Client: A target tryptophan sits among the strands of this site, beside my binder's helices. The target is LptC, the periplasmic protein of the LPS export ABC transporter, from unclassified Ignavibacteria, possibly just one domain.

Target sequence: MNYKNFLFVFLSLFISDCNKESTTEPTDALPAIDLLVGNQYLFNYGEFSGIVYFDWFMTTHILRDTIIEENKYFIFSSGEIARTTSTTVFLWNGYTDIIWYRFDVELGDDIIYFGKQLKVTSITTDAVFVSTQKIISASNADFTPDTTITIRYATKFGILSTSKMISDKRWGSRLEGAKINSIKYGNYFP

Starting minibinder, 64 residues: MEKILTEISKGASKSTVKLFNKFFGGNYTPENVEDVEIEKEFTEEEAAAFEKAFLSILLGDDDE

Folding the sequences together gives this model.
């Protein structure tokens, strides 16, 4: 009996069978962030150094959802096409899924944010609009101390702030308010 | 219709002035920018374009 085919078939069967159980319903379904059509996020964008050199307020909306390769993604008015698991938020870049940011990290871990290597500098549990959340900060200060990019993100809410420090000026964005599942948080502009 | 305010002041970086001019209709340079306050509503297409431009500045090394 010539069984390269049988051996291959057995491997395929094992692979198929093993895949089946990822159905853990952990479910619990506590996705890392709350993505629902109709969510709104008010961001302040600006450049600051003791005073405001520029600012702009803009609300990002989750416009609709769609299915891509059997996963549900949410389409943001800012252009992101994102989905979440219990640990990780992914972006669809037009042909594959990439990690946007993730919560299963430890201090000093490397993460990639739009191709920039950052290190986790802080993991805390603190209030975001009076709601207690896990908050993670990551920065590339160790690599580029004169031009530092920092992101902060939290469970439920997602991105809290992005910033770029050049000399003593901070240029970036900050979440000022949100409407999630019809519940208003922070400085929401109705 | 929600009105969203923006402002720009003297001392803003070159990248900030470029962003402001492109999306809010200014013709400023870093040398001549003055305190300006504008209200504008973005379409979804404009909002997405703004976010892409902002992200490009955040991630790029082309500032100043």
């Amino acid at each position: 009996m010539n069984y390269k085919n049988f051996l291959f078939v057995f491997l395929s069967l094992f692979i198929s069978d093993c895949n089946k159980e990822s159905t853990t319903e952990p479910t619990d379904a506590l996705p890392a962030i709350d993505l629902l059509v109709g969510n709104q996020y008010l961001f302040n964008y600006g450049e600051f150094s003791g005073i405001v050199y520029f600012d702009w307020f803009m609300t990002t909306h989750i416009l609709r959802d769609t299915i891509i390769e059997e996963n549900k993604y949410f389409i943001f008015s800012s252009g992101e096409i994102a989905r979440t698991t219990s640990t990780t938020v992914f972006l669809w870049n037009g042909y594959t899924d990439i990690i946007w940011y993730r919560f299963d990290v430890e201090l000093g871990d490397d993460i990639i944010y739009f191709g920039k290597q950052l290190k986790v500098t802080s993991i805390t549990t603190d209030a975001v609009f009076v709601s207690t959340q896990k908050i993670i900060s990551a920065s590339n200060a160790d690599f580029t101390p004169d031009t530092t990019i920092t992101i902060r993100y939290a469970t439920k809410f997602g991105i809290l702030s992005t910033s770029k420090m050049i000399s003593d000026k901070r240029w970036g964005s900050r979440l000022e308010g949100a409407k999630i599942n019809s519940i208003k948080y922070g400085n929401y502009f109705p | 219709m929600e009105k969203i305010l923006t402002e720009i002041s003297k001392g803003a970086s070159k990248s900030t002035v470029k962003l402001f001019n492109k999306f809010f209709g200014g013709n400023y340079t870093p040398e001549n920018v003055e305190d300006v306050e504008i209200e504008k509503e973005f379409t979804e297409e404009e909002a997405a374009a703004f976010e892409k431009a902002f992200l490009s500045i955040l991630l790029g090394d082309d500032d100043e």

How does the binder sit?

Consultant: Its first strand pairs with the target backbone at Tyr53 and Asp55. Its first helix leans on target Phe54, and its second runs past target Tyr45 and that tryptophan, Trp171. Every structure and outcome here is computed, not measured in an assay. Each trial alters the template, meaning the best design so far, and is compared with it.

Client: Does E7D make this a weaker binder?

Consultant: Not weaker, just equivalent in the prediction, so the template stays. Like Glu7, Asp7 on the binder's first strand forms a backbone hydrogen bond with target Asp55. Shortening the side chain still leaves negative charge beside negative charge.

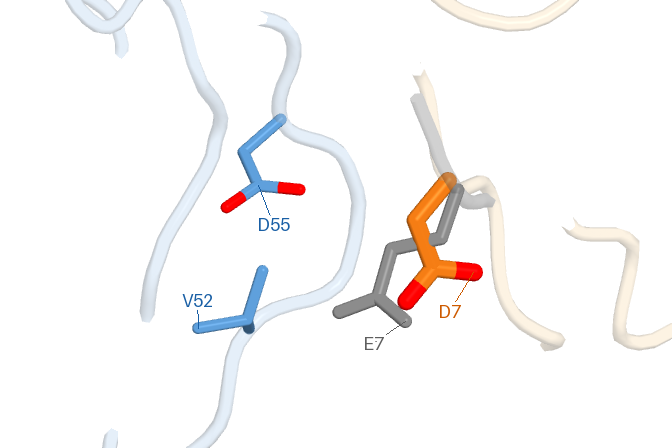
E7D near target Val52 and Asp55, with the old side chain gray, the new one orange and target residues blue. These views use one predicted model apiece and draw its polar contacts as dashes; the text goes by what most predictions agree on, which may be fewer bonds.

Client: Can L58I be regarded as beneficial?

Consultant: Yes, the predicted benefit is large, and this becomes the template. In the second helix, Leu58 lies against target Thr162, Ser163, Lys164 and Trp171. Ile58 trades Lys164 for Gly172, while binder Ser13 gains packing and a hydrogen bond with Trp171. Branching nearer the backbone may fit this surface more closely.

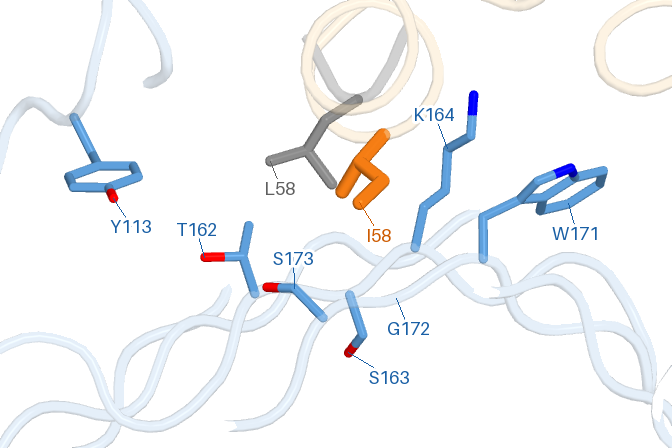
L58I with target Thr162, Ser163, Lys164, Trp171 and Gly172.

Client: Does A12M with K52R sacrifice binding strength?

Consultant: Yes, predicted strength falls, and neither is kept. In the loop after the first strand, Met12 reaches target Tyr53 and Phe54, which Ala12 hardly engages, but binder Leu19 loses its contact with that phenylalanine. Binder position 52 only grazes target Ser78 either way. Crowding by methionine is plausible, though unproven in a paired trial.

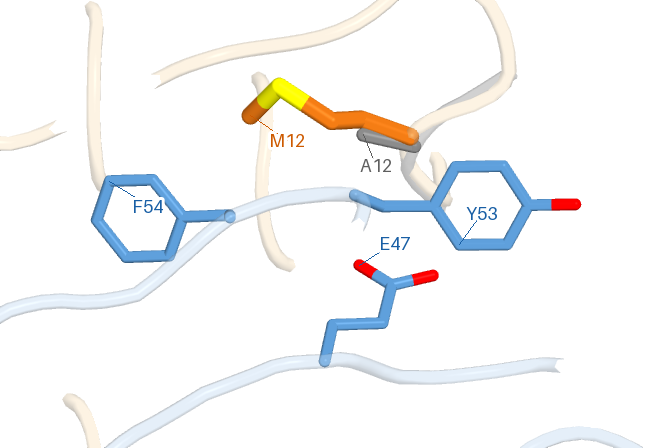
A12M with target Glu47, Tyr53 and Phe54.

Client: Should I expect A49V with I58V to leave binding intact, or change it?

Consultant: Expect a large change for the worse, so the template stands. No reliable bound arrangement emerges. Both positions are in the second helix, where Ala49 has no consistent target contact and Ile58 rests against target Trp171 and Gly172. Valine may underfill that spot, but either substitution could be responsible.

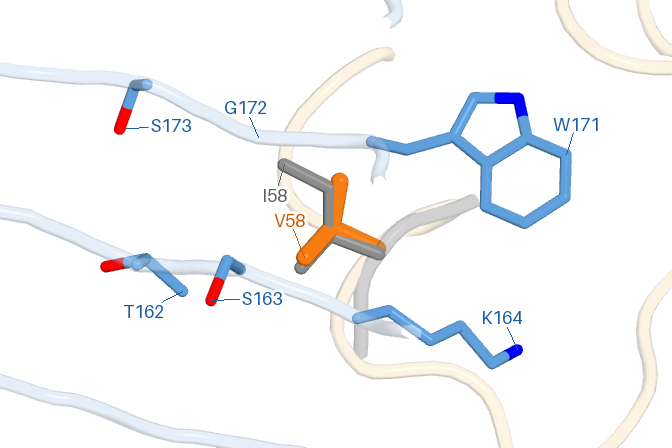
I58V with target Thr162, Ser163, Trp171 and Gly172.

Client: I wonder whether T6A with E7K weakens the binder.

Consultant: It is predicted to be stronger, in fact, and both enter the template. Ala6 gives up Thr6's hydrogen bond to the backbone of target Asp55. Lys7 keeps the strand pairing and removes the like charge beside that aspartate, while binder Glu2 gains a hydrogen bond to the backbone of target Thr59. Relief of repulsion is a reasonable inference, although lysine is not tested alone.

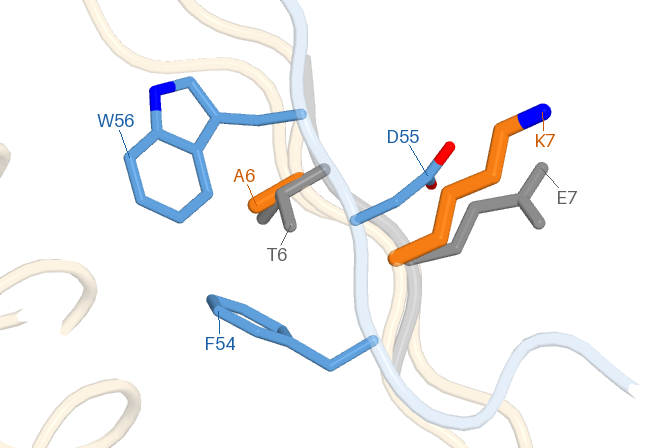
T6A and E7K with target Phe54, Asp55 and Trp56.

Client: Is K7R with I8V beneficial?

Consultant: No, the pair is inconsequential in the prediction and is set aside. Arg7 adds a salt bridge to target Asp55, and Val8 covers target Phe54 as Ile8 does, but binder Glu2 loses its bond to target Thr59. A new salt bridge need not bring a net gain.

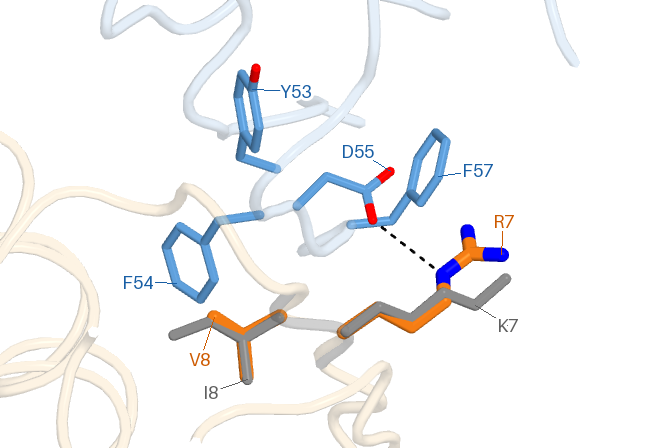
K7R and I8V with target Tyr53, Phe54 and Asp55.

Client: Does I57E with L59V cost any strength?

Consultant: Yes, a great deal of predicted strength, so neither is kept. At the end of the second helix, Glu57 retains the backbone hydrogen bond to target Lys164 but loses Ile57's packing on Trp171. Val59 touches target Tyr113 and Phe114 but lacks Leu59's backbone bond to Lys116. Binder Ser13 also lets go of Trp171, so uncovering that ring may contribute.

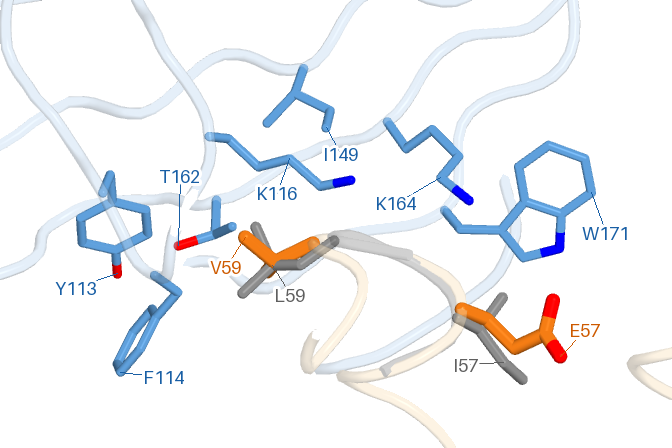
I57E and L59V with target Tyr113, Phe114, Lys116, Lys164 and Trp171.

Client: Would A12K leave binding intact?

Consultant: It changes modelled binding greatly for the worse and is dropped. Unlike the small alanine, Lys12 hydrogen-bonds to the backbone of target Glu47 and forms a salt bridge with Asp55. However, binder Ser9 loses its pairing with target Tyr53, binder Ile8 leaves target Phe54, and binder Leu5 now pairs with target Phe57. The lysine seems to gain its contacts at the cost of displacing the strand.

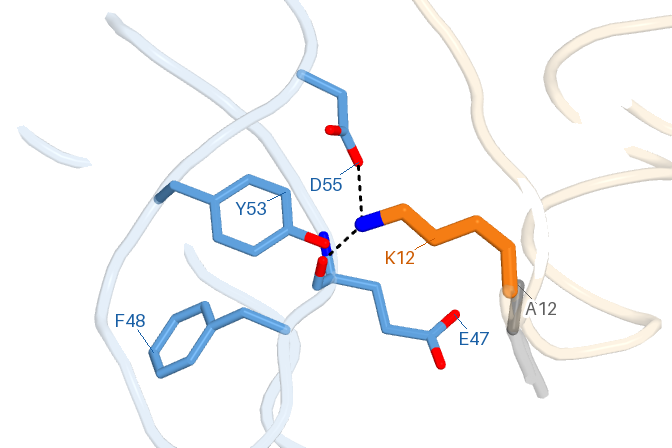
A12K with target Glu47, Tyr53 and Asp55.

Client: Might F20M make a weaker binder?

Consultant: Yes, a weaker one by prediction, so Phe20 stays. From the first helix, its ring presses on target Phe54, whereas Met20 scarcely reaches it. A flexible chain probably replaces a broad aromatic face poorly here.

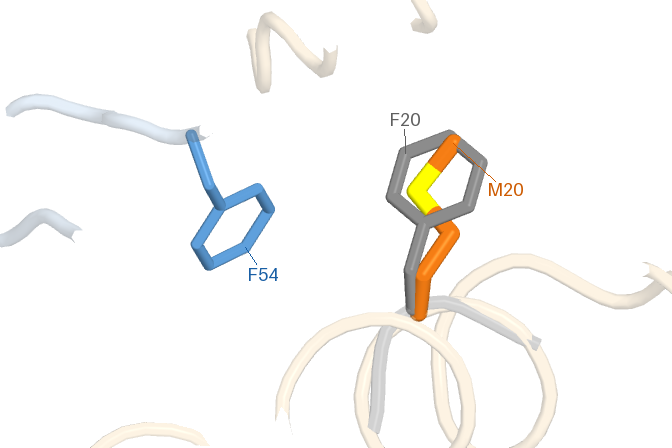
F20M with target Phe54.

Client: Can A6W with F50I be counted as a benefit?

Consultant: No, the pair is predicted to be detrimental and is dropped. Trp6 packs against target Phe54 and Trp56, which Ala6 only brushes. In the second helix, Ile50 keeps Phe50's contact with target Trp56 but not with target Phe54, and binder Phe20 loses that ring too. The tryptophan may crowd its neighbours, though the two effects cannot be separated.

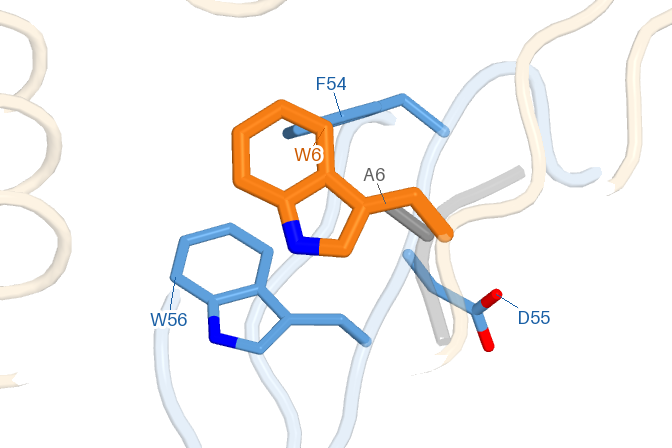
A6W with target Phe54, Asp55 and Trp56.

Client: Does L5E with K7R sacrifice strength?

Consultant: No, predicted strength is preserved, and the template is unchanged. Binder position 5 makes only glancing contact as leucine or glutamate. Arg7 again forms a salt bridge with target Asp55, and again there is no overall gain over lysine.

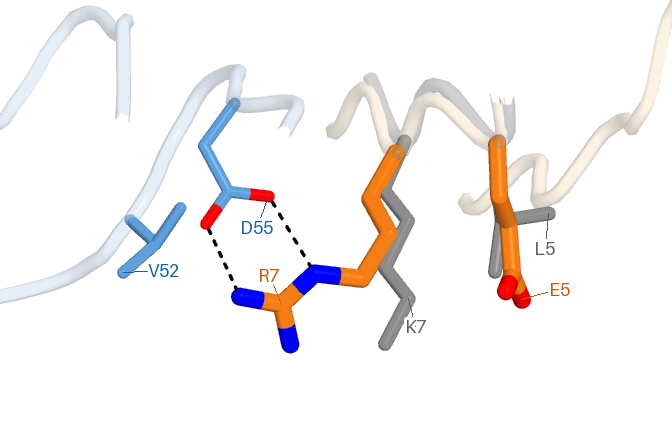
L5E and K7R with target Val52 and Asp55.

Client: What should I expect from E51W with L59I?

Consultant: A large predicted change for the worse, so both are left out. Midway along the second helix, Trp51 lies against target Tyr45, Ser78 and Glu80, losing Glu51's hydrogen bond to Tyr45 and its contact with Met58. Ile59 keeps Leu59's contacts, while binder Ser13 loses its hydrogen bond to target Trp171. A bulky ring may suit this partly polar patch badly, but isoleucine could share the blame.

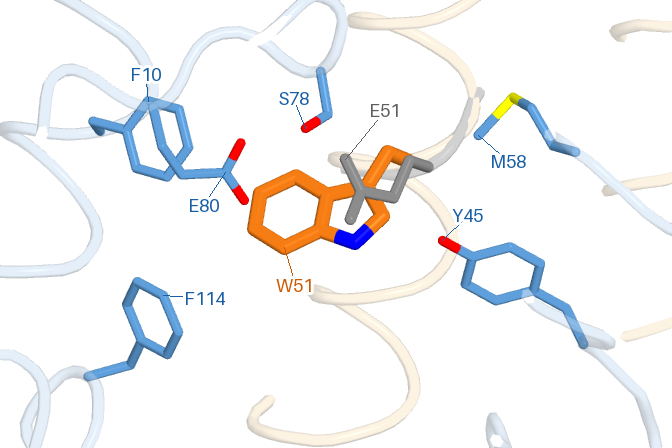
E51W with target Tyr45, Met58, Ser78 and Glu80, with the old binder laid onto the new pose.

Client: Could you tell me if F54R weakens the binder?

Consultant: Yes, it is predicted to be much weaker, and the template stands. The binder's own Phe54, in the second helix, nestles among target Tyr45, Gly46, Phe54, Trp56 and Trp171. Arg54 keeps only Tyr45. A charged, flexible side chain apparently cannot fill this aromatic hollow.

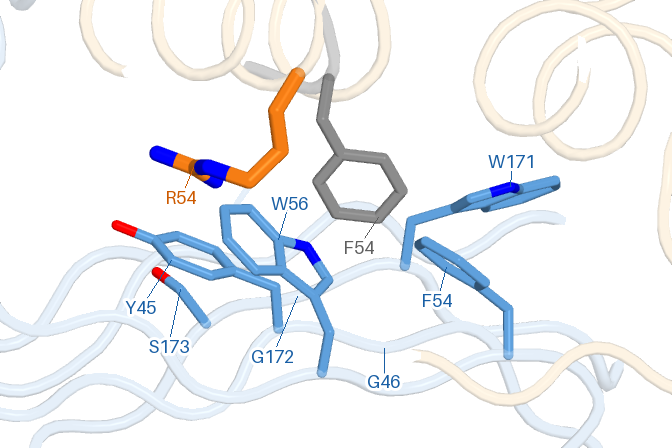
F54R with target Tyr45, Gly46, Phe54, Trp56 and Trp171.

Client: Is F50L with E51K beneficial?

Consultant: Yes, it is beneficial in the prediction, and both join the template. Leu50 keeps target Trp56 while giving up target Phe54. Lys51 loses the hydrogen bond to target Tyr45 but still lies along Tyr45 and Met58, adding a hydrogen bond to Ser78 and a salt bridge to Glu80. Lysine's hydrocarbon stem and positive tip seem well matched to this patch, though the credit belongs to the pair.

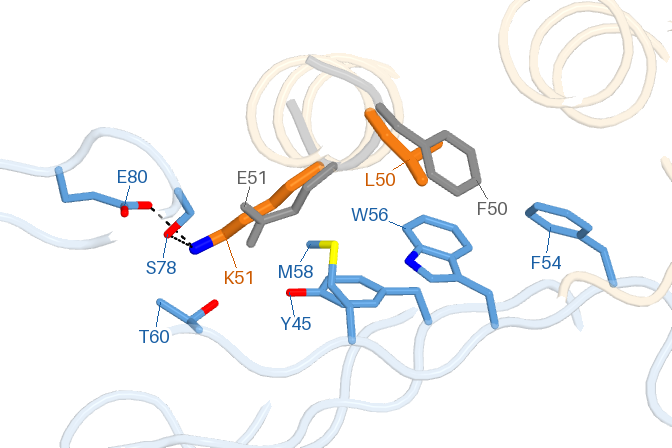
F50L and E51K with target Tyr45, Trp56, Met58, Ser78 and Glu80.

Client: Does I4L with L5V give up any strength?

Consultant: No, computed strength holds level, so the template stays. Leu4 covers target Trp56 and Met58 as Ile4 does, and Val5 is as peripheral as Leu5. Binder Lys51 slips off target Met58 without evident cost.

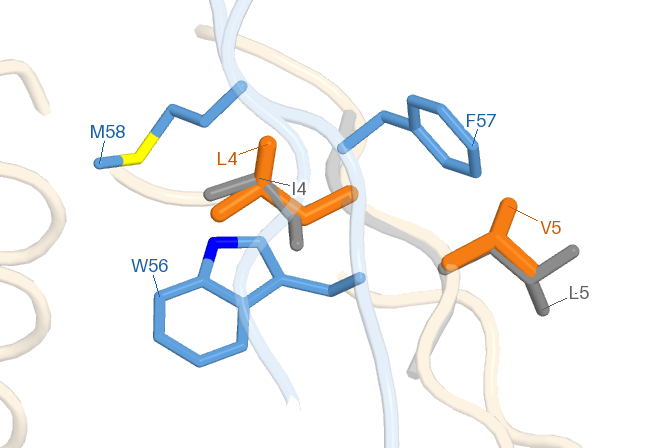
I4L and L5V with target Trp56, Phe57 and Met58.

Client: Should S13P with F54R leave binding intact, or change it?

Consultant: Change it, and much for the worse in the prediction, so neither is kept. No dependable complex is modelled. Proline lacks the hydroxyl and backbone NH available to Ser13, which bonds to target Glu47 and Trp171 from the binder's loop. But Arg54 is already very damaging alone, so proline's own cost is unknown.

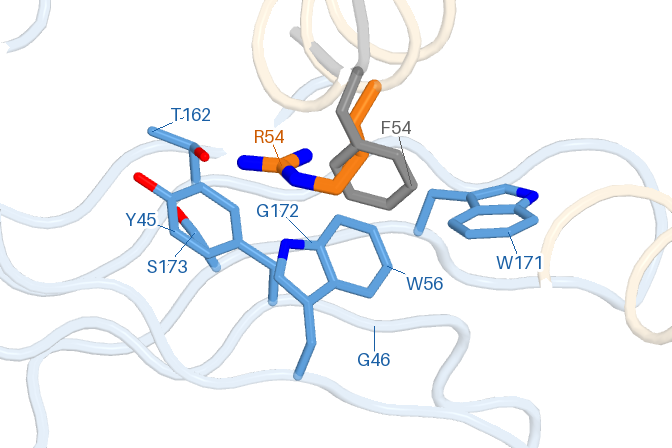
F54R with target Tyr45, Gly46, Trp56, Trp171 and Gly172.

Client: Is the binder weaker with K10L and K51R?

Consultant: Not weaker, just equivalent as modelled, and the template stands. Loop position 10 only skims target Tyr53 with either residue. Arg51 loses the hydrogen bond to target Ser78 but keeps lysine's packing and the Glu80 salt bridge, suggesting that either positive side chain serves.

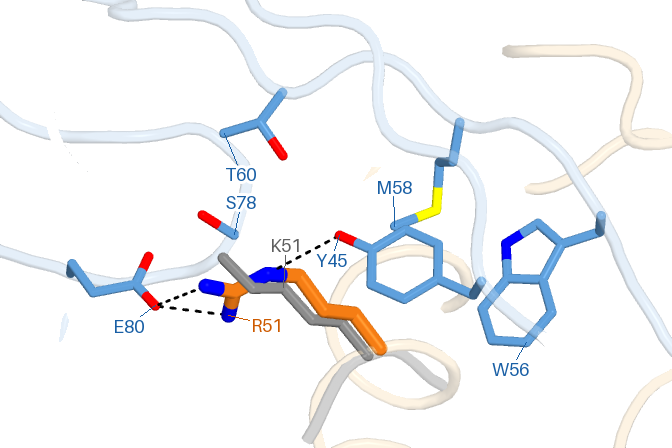
K51R with target Tyr45, Met58, Ser78 and Glu80.

Client: Can A12V be regarded as beneficial?

Consultant: No, its predicted effect is inconsequential, so Ala12 stays. Val12 adds packing on target Tyr53 without disturbing other contacts. This loop position seems to accept modest bulk more readily than long side chains.

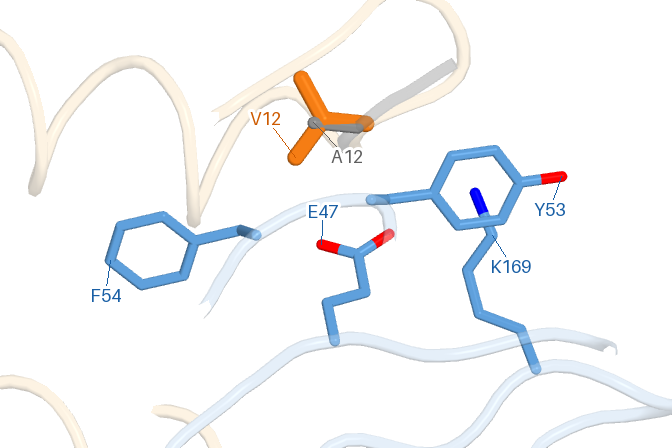
A12V with target Glu47, Tyr53, Phe54 and Lys169.

Client: Which design is best overall?

Consultant: The one carrying T6A, E7K, F50L, E51K and L58I. It is predicted to bind far better than the start, with a confidently modelled interface.

Final sequence: MEKILAKISKGASKSTVKLFNKFFGGNYTPENVEDVEIEKEFTEEEAAALKKAFLSIILGDDDE

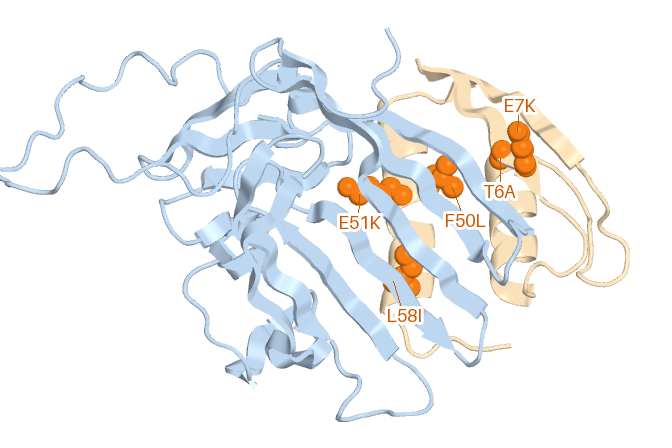
The final complex, with the target pale blue, the binder pale orange and side chains that differ from the start as orange spheres.

Client: So what does this target want from a binder?

Consultant: The predictions favor close hydrophobic packing on its aromatic residues. That means phenylalanine at binder position 54 in the aromatic hollow, phenylalanine at 20 against target Phe54, and isoleucine at 58 beside target Trp171 and Gly172. They also support keeping binder Ile57 and Ser13 against Trp171, Leu59 against target Phe114, and Ile4 and Leu50 against target Trp56, though these rest on paired trials.

Around that core, they favor intact backbone pairing at binder positions 7 and 9, with lysine or arginine at 7 and 51, facing target Asp55 and Glu80. Binder positions 5 and 10 appear tolerant. They disfavor arginine at binder position 54, long side chains at 12 and, less certainly, tryptophan at 6 or 51. Extra contacts that displace the strand or its aromatic packing are predicted to cost more than they bring.